Client: An arginine on a strand of my target forms a salt bridge with my nanobody's CDR1. What does the surface around it want? The target is ferrous iron transport protein A from Actinomadura.

Target sequence: MTAQTVTEQTTDEPETDKGVATIPGAQLRLGDVIDYPHGPAAITEMAALGYLTDALGPGSVVIKHARRAPRAIAGAQDVQVLLPRPREVA

Starting nanobody: QVQLVESGGGLVQAGGSLRLSCAASGSISSLDNIGWYRQAPGKERELVAAILIKIGRTYYADSVKGRFTISRDNAKNTVYLQMNSLKPEDTAVYYCAASDSLTGTDYWGQGTQVTVSS

Predicted structure:
């Protein structure tokens, strides 16, 4: 029986999921993955509602993650997102 | 830090009503949201209704719109779910849950069983 030695490849991809960026809430977009202390979560829905500017400032959004209640994020609030960010969706 | 305790679950006939309560032991004003989720056997947990604390708006799943009402009693630091016109498909364990505004950390209650008989 021939024994096969398998060397674990650490990476062929220099840009694996290693980084975190801090961005303002106003720059969030669909598919951004927020780096929560208890686990990352991707933004699956977003809405910019007219009354948010009065309540939370310009650029504010309501975001949603899968199976969780929506969150209102102020436009100026710093948010930690995983890198690389997903491709921008217009 | 917030602790959440549900009450008010039980057995009810289809077409009936129940009112669930969620008593919070910490400040609700520091939360992004507080609301209700449910999980039936063999199904994934789903959001039912929530209050977005910072903006004072409510959210409802399509399956409960017009039948369920979420409300808040600031004096009692309590959130309610009034469930009317109950259907057998509303049978589930109902959980109160909230998200912290700074970290997004979720806090969950122990759950309360709602059973709707046909």
């Amino acid at each position: 029986m021939t024994a096969q030695t398998v060397t674990e490849q650490t990476t062929d991809e220099p840009e694996t999921d290693k980084g975190v960026a801090t961005i303002p809430g106003a720059q969030l977009r669909l598919g951004d993955v927020i780096d929560y202390p208890h686990g990352p979560a991707a933004i699956t829905e977003m809405a910019a509602l007219g009354y948010l500017t009065d309540a939370l400032g310009p650029g504010s959004v309501v975001i949603k993650h899968a199976r969780r209640a929506p969150r209102a994020i102020a436009g100026a609030q710093d948010v930690q997102v995983l890198l690389p960010r997903p491709r921008e969706v217009a | 830090q917030v602790q959440l305790v549900e009450s008010g679950g039980g057995l009810v006939q289809a077409g009936g009503s129940l009112r669930l309560s969620c008593a919070a032991s910490g400040s609700i004003s520091s939360l992004d949201n507080i609301g209700w989720y449910r999980q039936a056997p063999g199904k994934e947990r789903e959001l039912v209704a929530a209050i977005l604390i910072k903006i004072g708006r409510t959210y409802y799943a399509d399956s409960v719109k017009g039948r369920f009402t979420i409300s808040r009693d600031n004096a009692k630091n309590t959130v309610y779910l009034q469930m009317n016109s109950l259907k057998p498909e509303d049978t589930a364990v109902y959980y109160c849950a909230a998200s912290d505004s700074l970290t997004g950390t979720d806090y969950w209650g122990q759950g309360t069983q709602v059973t709707v008989s046909s």

Consultant: That is target Arg71, numbering each chain sequentially. Every structure and outcome here is computed, with no experiment to confirm it.

Client: Binder Asn33 touches target Ala69 and hydrogen-bonds to the Pro70 backbone. So if I introduce Asn33 to His, does binding go down?

Consultant: Yes, predicted binding drops sharply, and no reliable pose emerges. A rigid ring may not fit where the small amide meets the backbone.

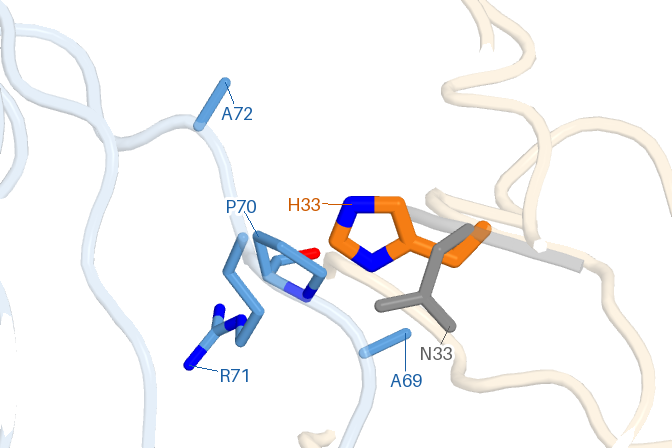
Asn33 to His overlaid on the earlier pose near target Ala69 and Pro70, with the old side chain gray, the new orange and target residues blue. Dashes in these pictures mark polar contacts in a single prediction; the text follows the consensus of the predictions, so the two can differ.

Client: Binder Asp100 grazes target Arg71, and Gly104's backbone bonds to target Arg68. I'm worried Asp100 to Tyr, Gly104 to Phe and Asn33 to Gln together might wreck binding. Should I be?

Consultant: Yes, binding is predicted to worsen. The pose is uncertain, and no single edit can be blamed.

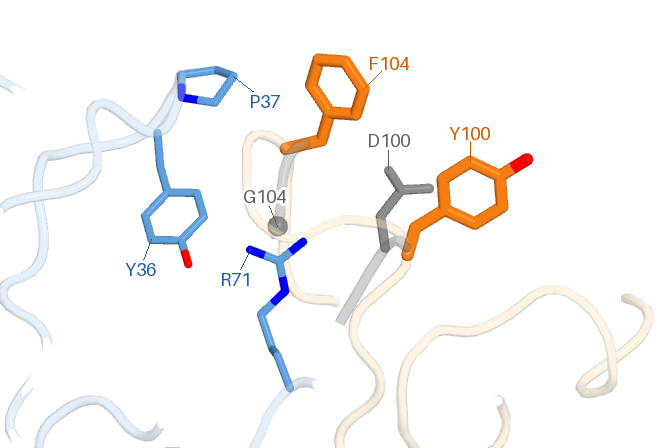
Gly104 to Phe and Asp100 to Tyr overlaid on the earlier pose near target Tyr36, Pro37 and Arg71.

Client: Binder Ile55, in CDR2, nestles against target Tyr51, Leu52, Leu56 and Ala72. Give me a call on Ile55 to Phe: keep, cut, or indifferent?

Consultant: Cut; modelled binding worsens greatly, with no dependable pose. This hydrophobic patch probably lacks room for a ring.

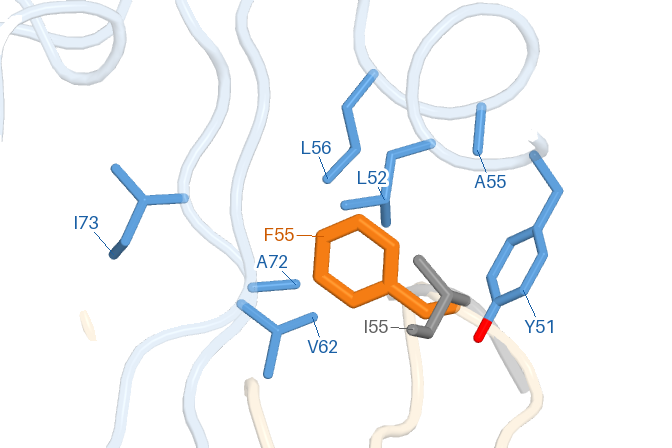
Ile55 to Phe overlaid on the earlier pose near target Tyr51, Leu52 and Leu56.

Client: Binder Asp32 makes that Arg71 salt bridge, and Arg57 rests on target Tyr51. Is binding preserved, improved, or reduced following Asp32 to Tyr, Arg57 to Leu and Ile55 to Tyr?

Consultant: Greatly reduced in the prediction, with the pose unresolved. Lost charge pairing and another ring at 55 are both plausible causes.

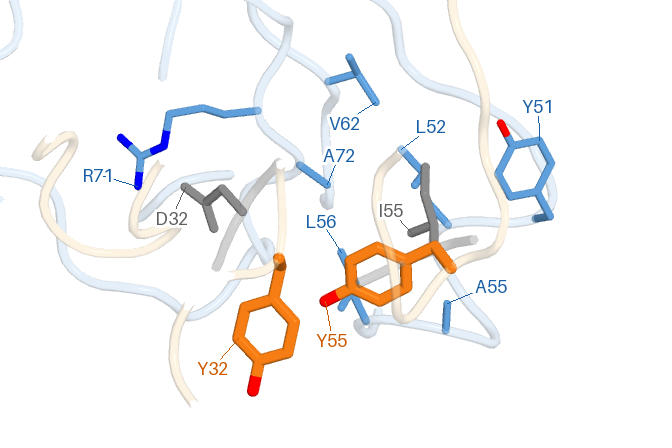
Ile55 to Tyr and Asp32 to Tyr overlaid on the earlier pose near target Leu56 and Arg71.

Client: Binder Leu102, in CDR3, has no steady partner. If I combine Leu102 to Tyr, Arg57 to Tyr and Asp100 to Glu, does binding go down?

Consultant: No, predicted binding goes up, making this the current lead. Tyr57 lies against target Leu49, Glu100 brushes target Arg71, and Tyr102 skims target Arg71 and Gln77. Removing positive charge near an arginine-rich site may help, though the edits aren't separated.

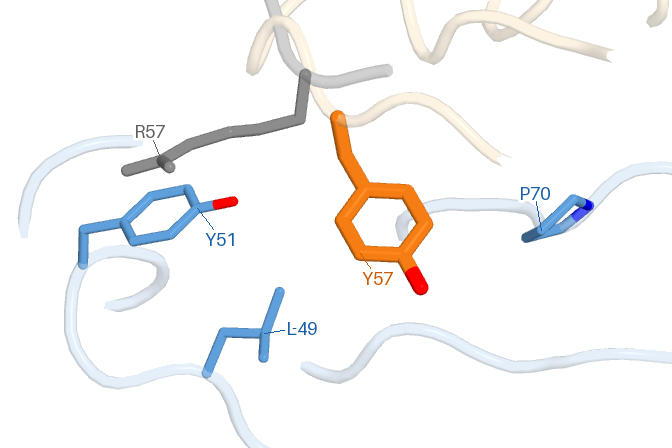
Arg57 to Tyr beside target Leu49, Tyr51 and Pro70.

Client: Binder Ser99 only just reaches target Arg68. Should I worry about Ser99 to Glu?

Consultant: No, it is expected to enhance binding, and it joins the current lead. Glu99 forms salt bridges with target Arg68 and Arg71, so charge complementarity is the likely reason.

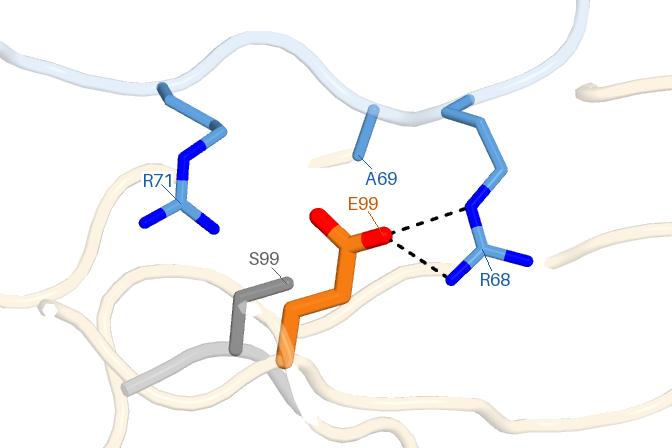
Ser99 to Glu beside target Arg68 and Arg71.

Client: Binder Ile55 now touches target Tyr51, Leu52 and Leu56. Ile55 to Val: keep, cut, or indifferent?

Consultant: Indifferent; computed binding is flat, so Ile55 stays. Valine reaches the same partners, suggesting that a compact branched side chain suffices.

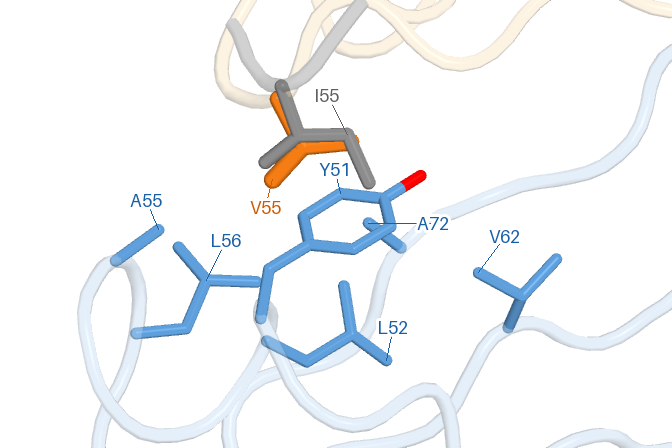
Ile55 to Val beside target Tyr51, Leu52 and Leu56.

Client: Binder Tyr57 currently contacts target Leu49, Val62 and Pro70. Is binding preserved, improved, or reduced following Tyr57 to Leu?

Consultant: Preserved, by prediction, and Tyr57 stays. Leucine only skims target Leu49, Tyr51 and Val62, so the ring seems dispensable here.

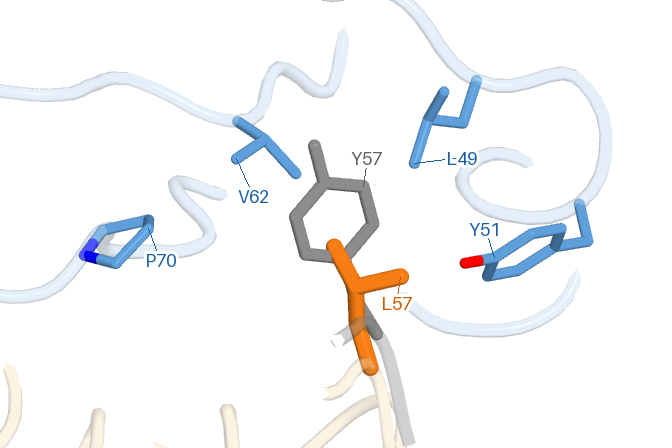
Tyr57 to Leu beside target Leu49, Tyr51 and Val62.

Client: Binder Asp32 touches target Arg71 and bonds to the Ala72 backbone. If I introduce Asp32 to Asn, Tyr57 to Arg and Glu99 to Ser, does binding fall?

Consultant: Yes, it is predicted to drop. Asn32 keeps those contacts, while Arg57 hydrogen-bonds to target Tyr51 and Ser99 to target Arg71. Glu99's salt bridges vanish, and each edit makes the binder more positive, which may suit this site poorly.

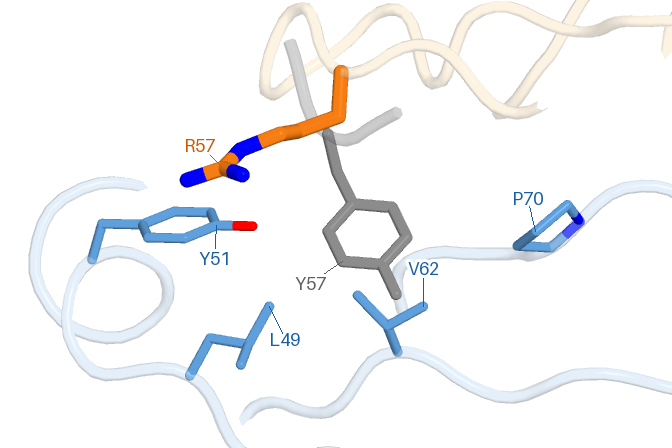
Tyr57 to Arg beside target Leu49 and Tyr51.

Client: Binder Tyr59 leans on target Lys64 and Pro70. I'm worried Tyr59 to Trp might wreck binding. Should I be?

Consultant: No, it seems to leave modelled binding alone. Tryptophan meets the same residues, so either ring apparently serves. Tyr59 stays.

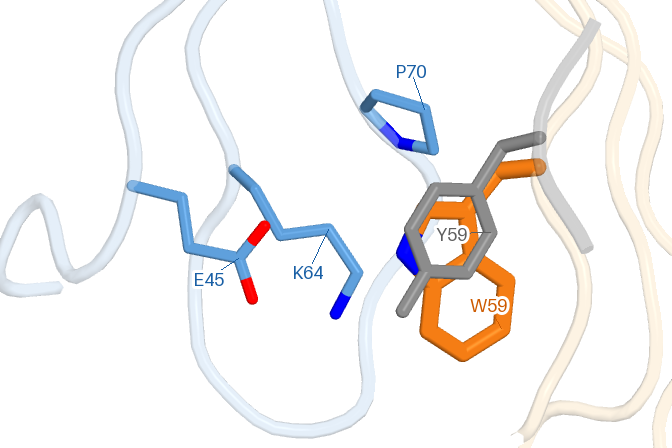
Tyr59 to Trp beside target Lys64 and Pro70.

Client: Binder Leu52 sits among target Val62, Pro70, Arg71 and Ala72, while Thr103 grazes target Tyr36 and Pro37. What's your call on Leu52 to Tyr, Thr103 to Asp and Asp32 to Leu?

Consultant: Cut; predicted binding is far worse, without a trustworthy pose. Crowding at 52 or losing the acid at 32 could contribute.

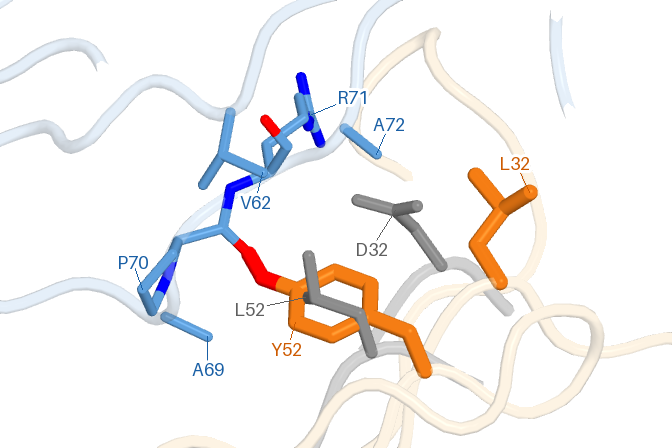
Leu52 to Tyr and Asp32 to Leu overlaid on the earlier pose near target Val62, Pro70 and Arg71.

Client: Binder Gly104's backbone now bonds to target His38, which binder Thr105 brushes. Is binding preserved, improved, or reduced following Gly104 to Leu and Thr105 to Phe?

Consultant: Improved, as modelled, and both enter the current lead. Leu104 tucks against target Tyr36, Ala41 and Arg68, its backbone bonding to that arginine, while Phe105 merely grazes His38. Binder Tyr102 also gains target Tyr36, and Thr103's backbone bonds to target Arg71. Leucine plausibly fills space that glycine leaves empty, though neither edit is tested alone.

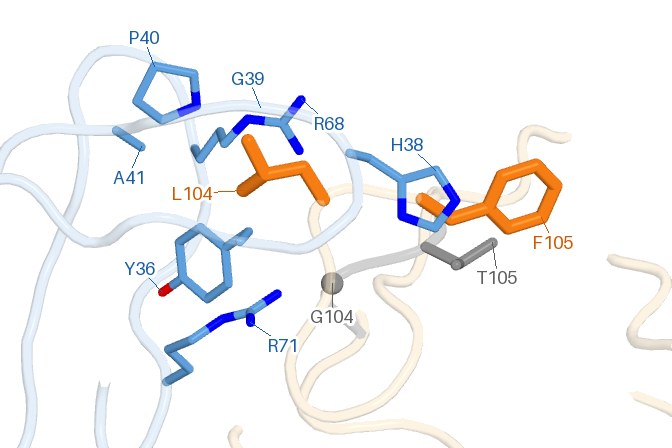
Gly104 to Leu and Thr105 to Phe beside target Tyr36, His38, Ala41 and Arg68.

Client: Binder Leu52 and Tyr59 both touch target Pro70, and Tyr57 covers target Leu49 and Val62. If I introduce Leu52 to Ile, Tyr57 to Gln and Tyr59 to Gly, does binding go down?

Consultant: Yes, computed binding drops steeply. Ile52 keeps its partners, Gln57 shifts to hydrogen-bond with target Tyr51, and Gly59 makes no lasting contact. Stripping both rings probably costs hydrophobic packing.

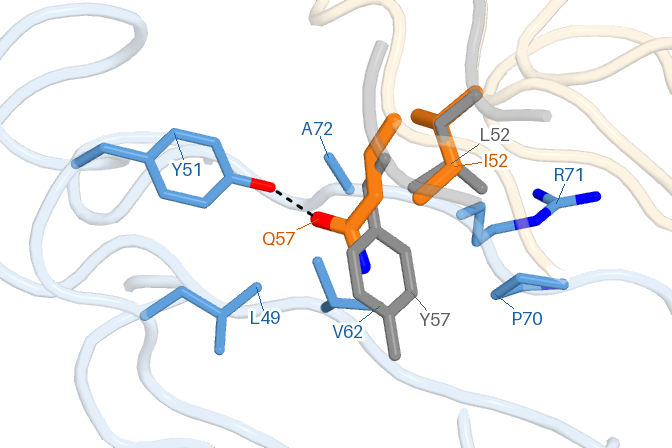
Leu52 to Ile and Tyr57 to Gln beside target Tyr51, Val62 and Pro70.

Client: In the current lead, Asp32 pairs with target Arg71 and Phe105 skims target His38. Should Asp32 to Trp with Phe105 to Leu worry me?

Consultant: Yes, binding is predicted to worsen greatly. Trp32 touches target Arg71 and bonds to the Ala72 backbone, but cannot form a salt bridge, and Leu105 has no steady partner. The lost charge is a likely but unisolated cause.

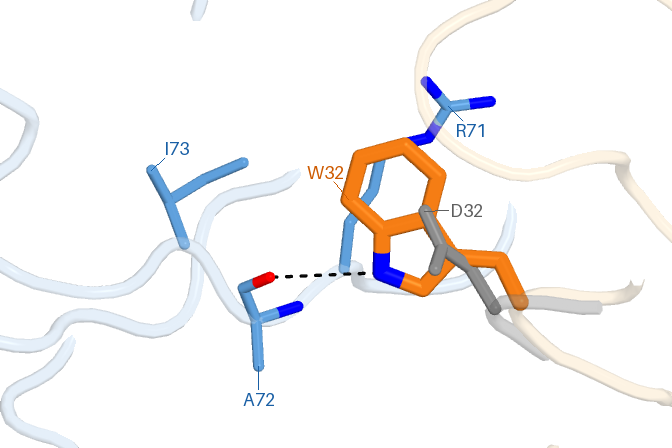
Asp32 to Trp beside target Arg71 and Ala72.

Client: With binder Tyr57 on target Leu49 and Val62, give me a call on Tyr57 to Ile.

Consultant: Cut; modelled binding worsens. Ile57 settles on target Tyr51 instead, and contacts shift elsewhere. Since leucine is tolerated in an earlier lead, branching close to the backbone may be the problem.

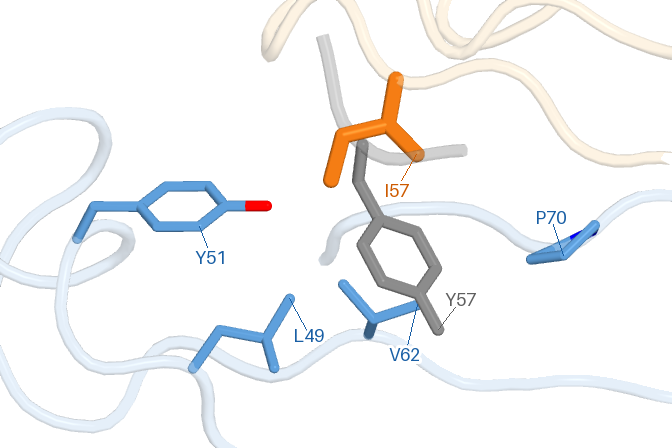
Tyr57 to Ile beside target Leu49, Tyr51 and Val62.

Client: Binder Tyr102 rests against target Tyr36 and Val79. Is binding preserved, improved, or reduced following Tyr102 to Gln?

Consultant: Reduced, the prediction says. Gln102 only brushes target Gln77, and binder Thr103 and Leu104 lose some contacts too. The ring probably steadies CDR3 on a hydrophobic surface.

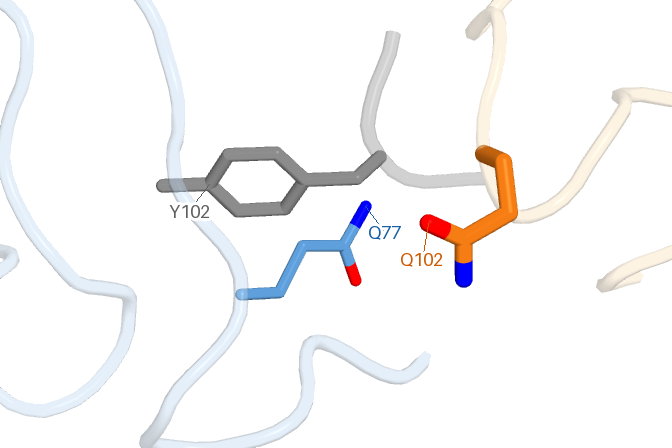
Tyr102 to Gln near target Gln77, with the old binder overlaid on the new pose.

Client: Binder Glu99 bridges target Arg68 and Arg71. So if I introduce Glu99 to Ser alone, does binding go down?

Consultant: No, predicted binding goes up, and this becomes the current lead. Ser99 scarcely reaches either arginine, but Glu100's backbone bonds to target Arg71 and Tyr102 gains target Ile73. Glutamate helps in the earlier loop, so context seems to matter: with Leu104 and Phe105 present, serine may let CDR3 settle better.

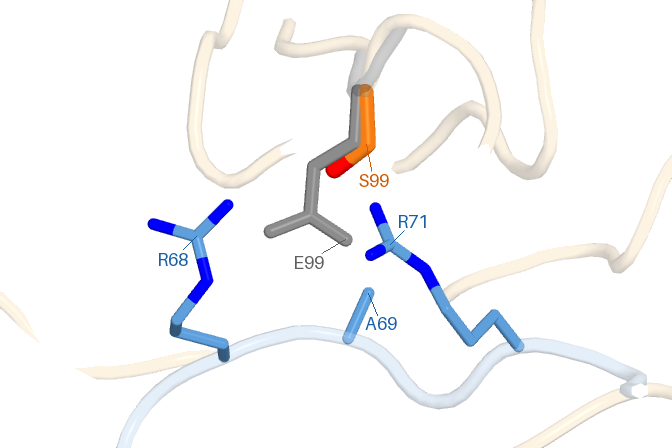
Glu99 to Ser beside target Arg68 and Arg71.

Client: Binder Lys54 now has no stable contact, Tyr57 touches target Leu49, and Leu104 meets target Tyr36, Ala41 and Arg68. Should I worry about Lys54 to Ala, Tyr57 to Met and Leu104 to Gly?

Consultant: Yes, expected binding is far worse. Ala54 grazes target Leu56 and Met57 meets target Val62. Gly104 makes only glancing contacts, and Tyr102 loses target Tyr36 and Ile73. Removing the leucine may loosen CDR3, though the other edits could contribute.

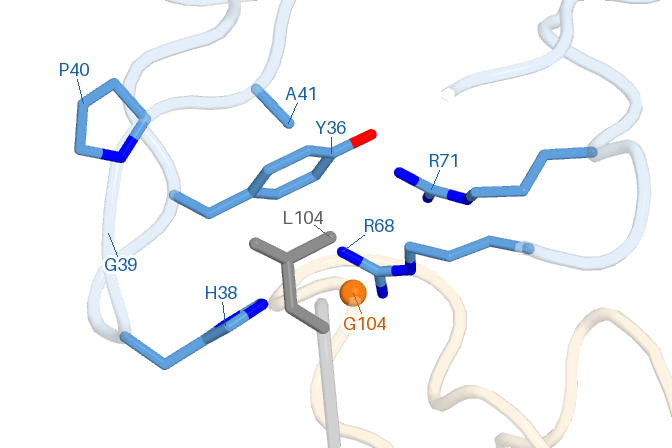
Leu104 to Gly beside target Tyr36, Ala41 and Arg68.

Client: Which design comes out best?

Consultant: The current lead, predicted to bind far better than the start, with a confidently modelled interface. It carries Arg57 to Tyr, Asp100 to Glu, Leu102 to Tyr, Gly104 to Leu and Thr105 to Phe.

Final nanobody: QVQLVESGGGLVQAGGSLRLSCAASGSISSLDNIGWYRQAPGKERELVAAILIKIGYTYYADSVKGRFTISRDNAKNTVYLQMNSLKPEDTAVYYCAASESYTLFDYWGQGTQVTVSS

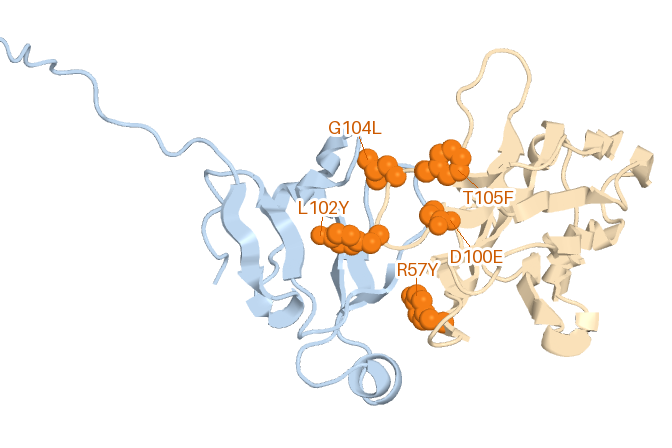
The final complex, with the target pale blue, the binder pale orange and side chains that differ from the start as orange spheres.

Client: So what does this target want from a binder?

Consultant: The predictions favor polar partners along the target's Arg67 to Arg71 stretch. Binder Asp32, Glu44 and Asp106 pair with target Arg71, Arg67 and Arg68 respectively, while binder Asn33 and Tyr37 hydrogen-bond to that stretch's backbone. Of these, the trials probe only 32 and 33, and every variant replacing either fares worse.

On the flanks, they favor fitted hydrophobic side chains. In CDR2, that means leucine at 52, isoleucine or valine at 55, tyrosine or perhaps leucine at 57, and an aromatic ring at 59. In CDR3, it means Tyr102 against target Ile34, Tyr36 and Ile73, with Leu104 beside target Ala41.

They disfavor histidine at 33, rings at 55, isoleucine at 57 and glutamine at 102. An extra acid at 99 is favored only in the earlier loop, so recheck a salt bridge whenever its neighbors change.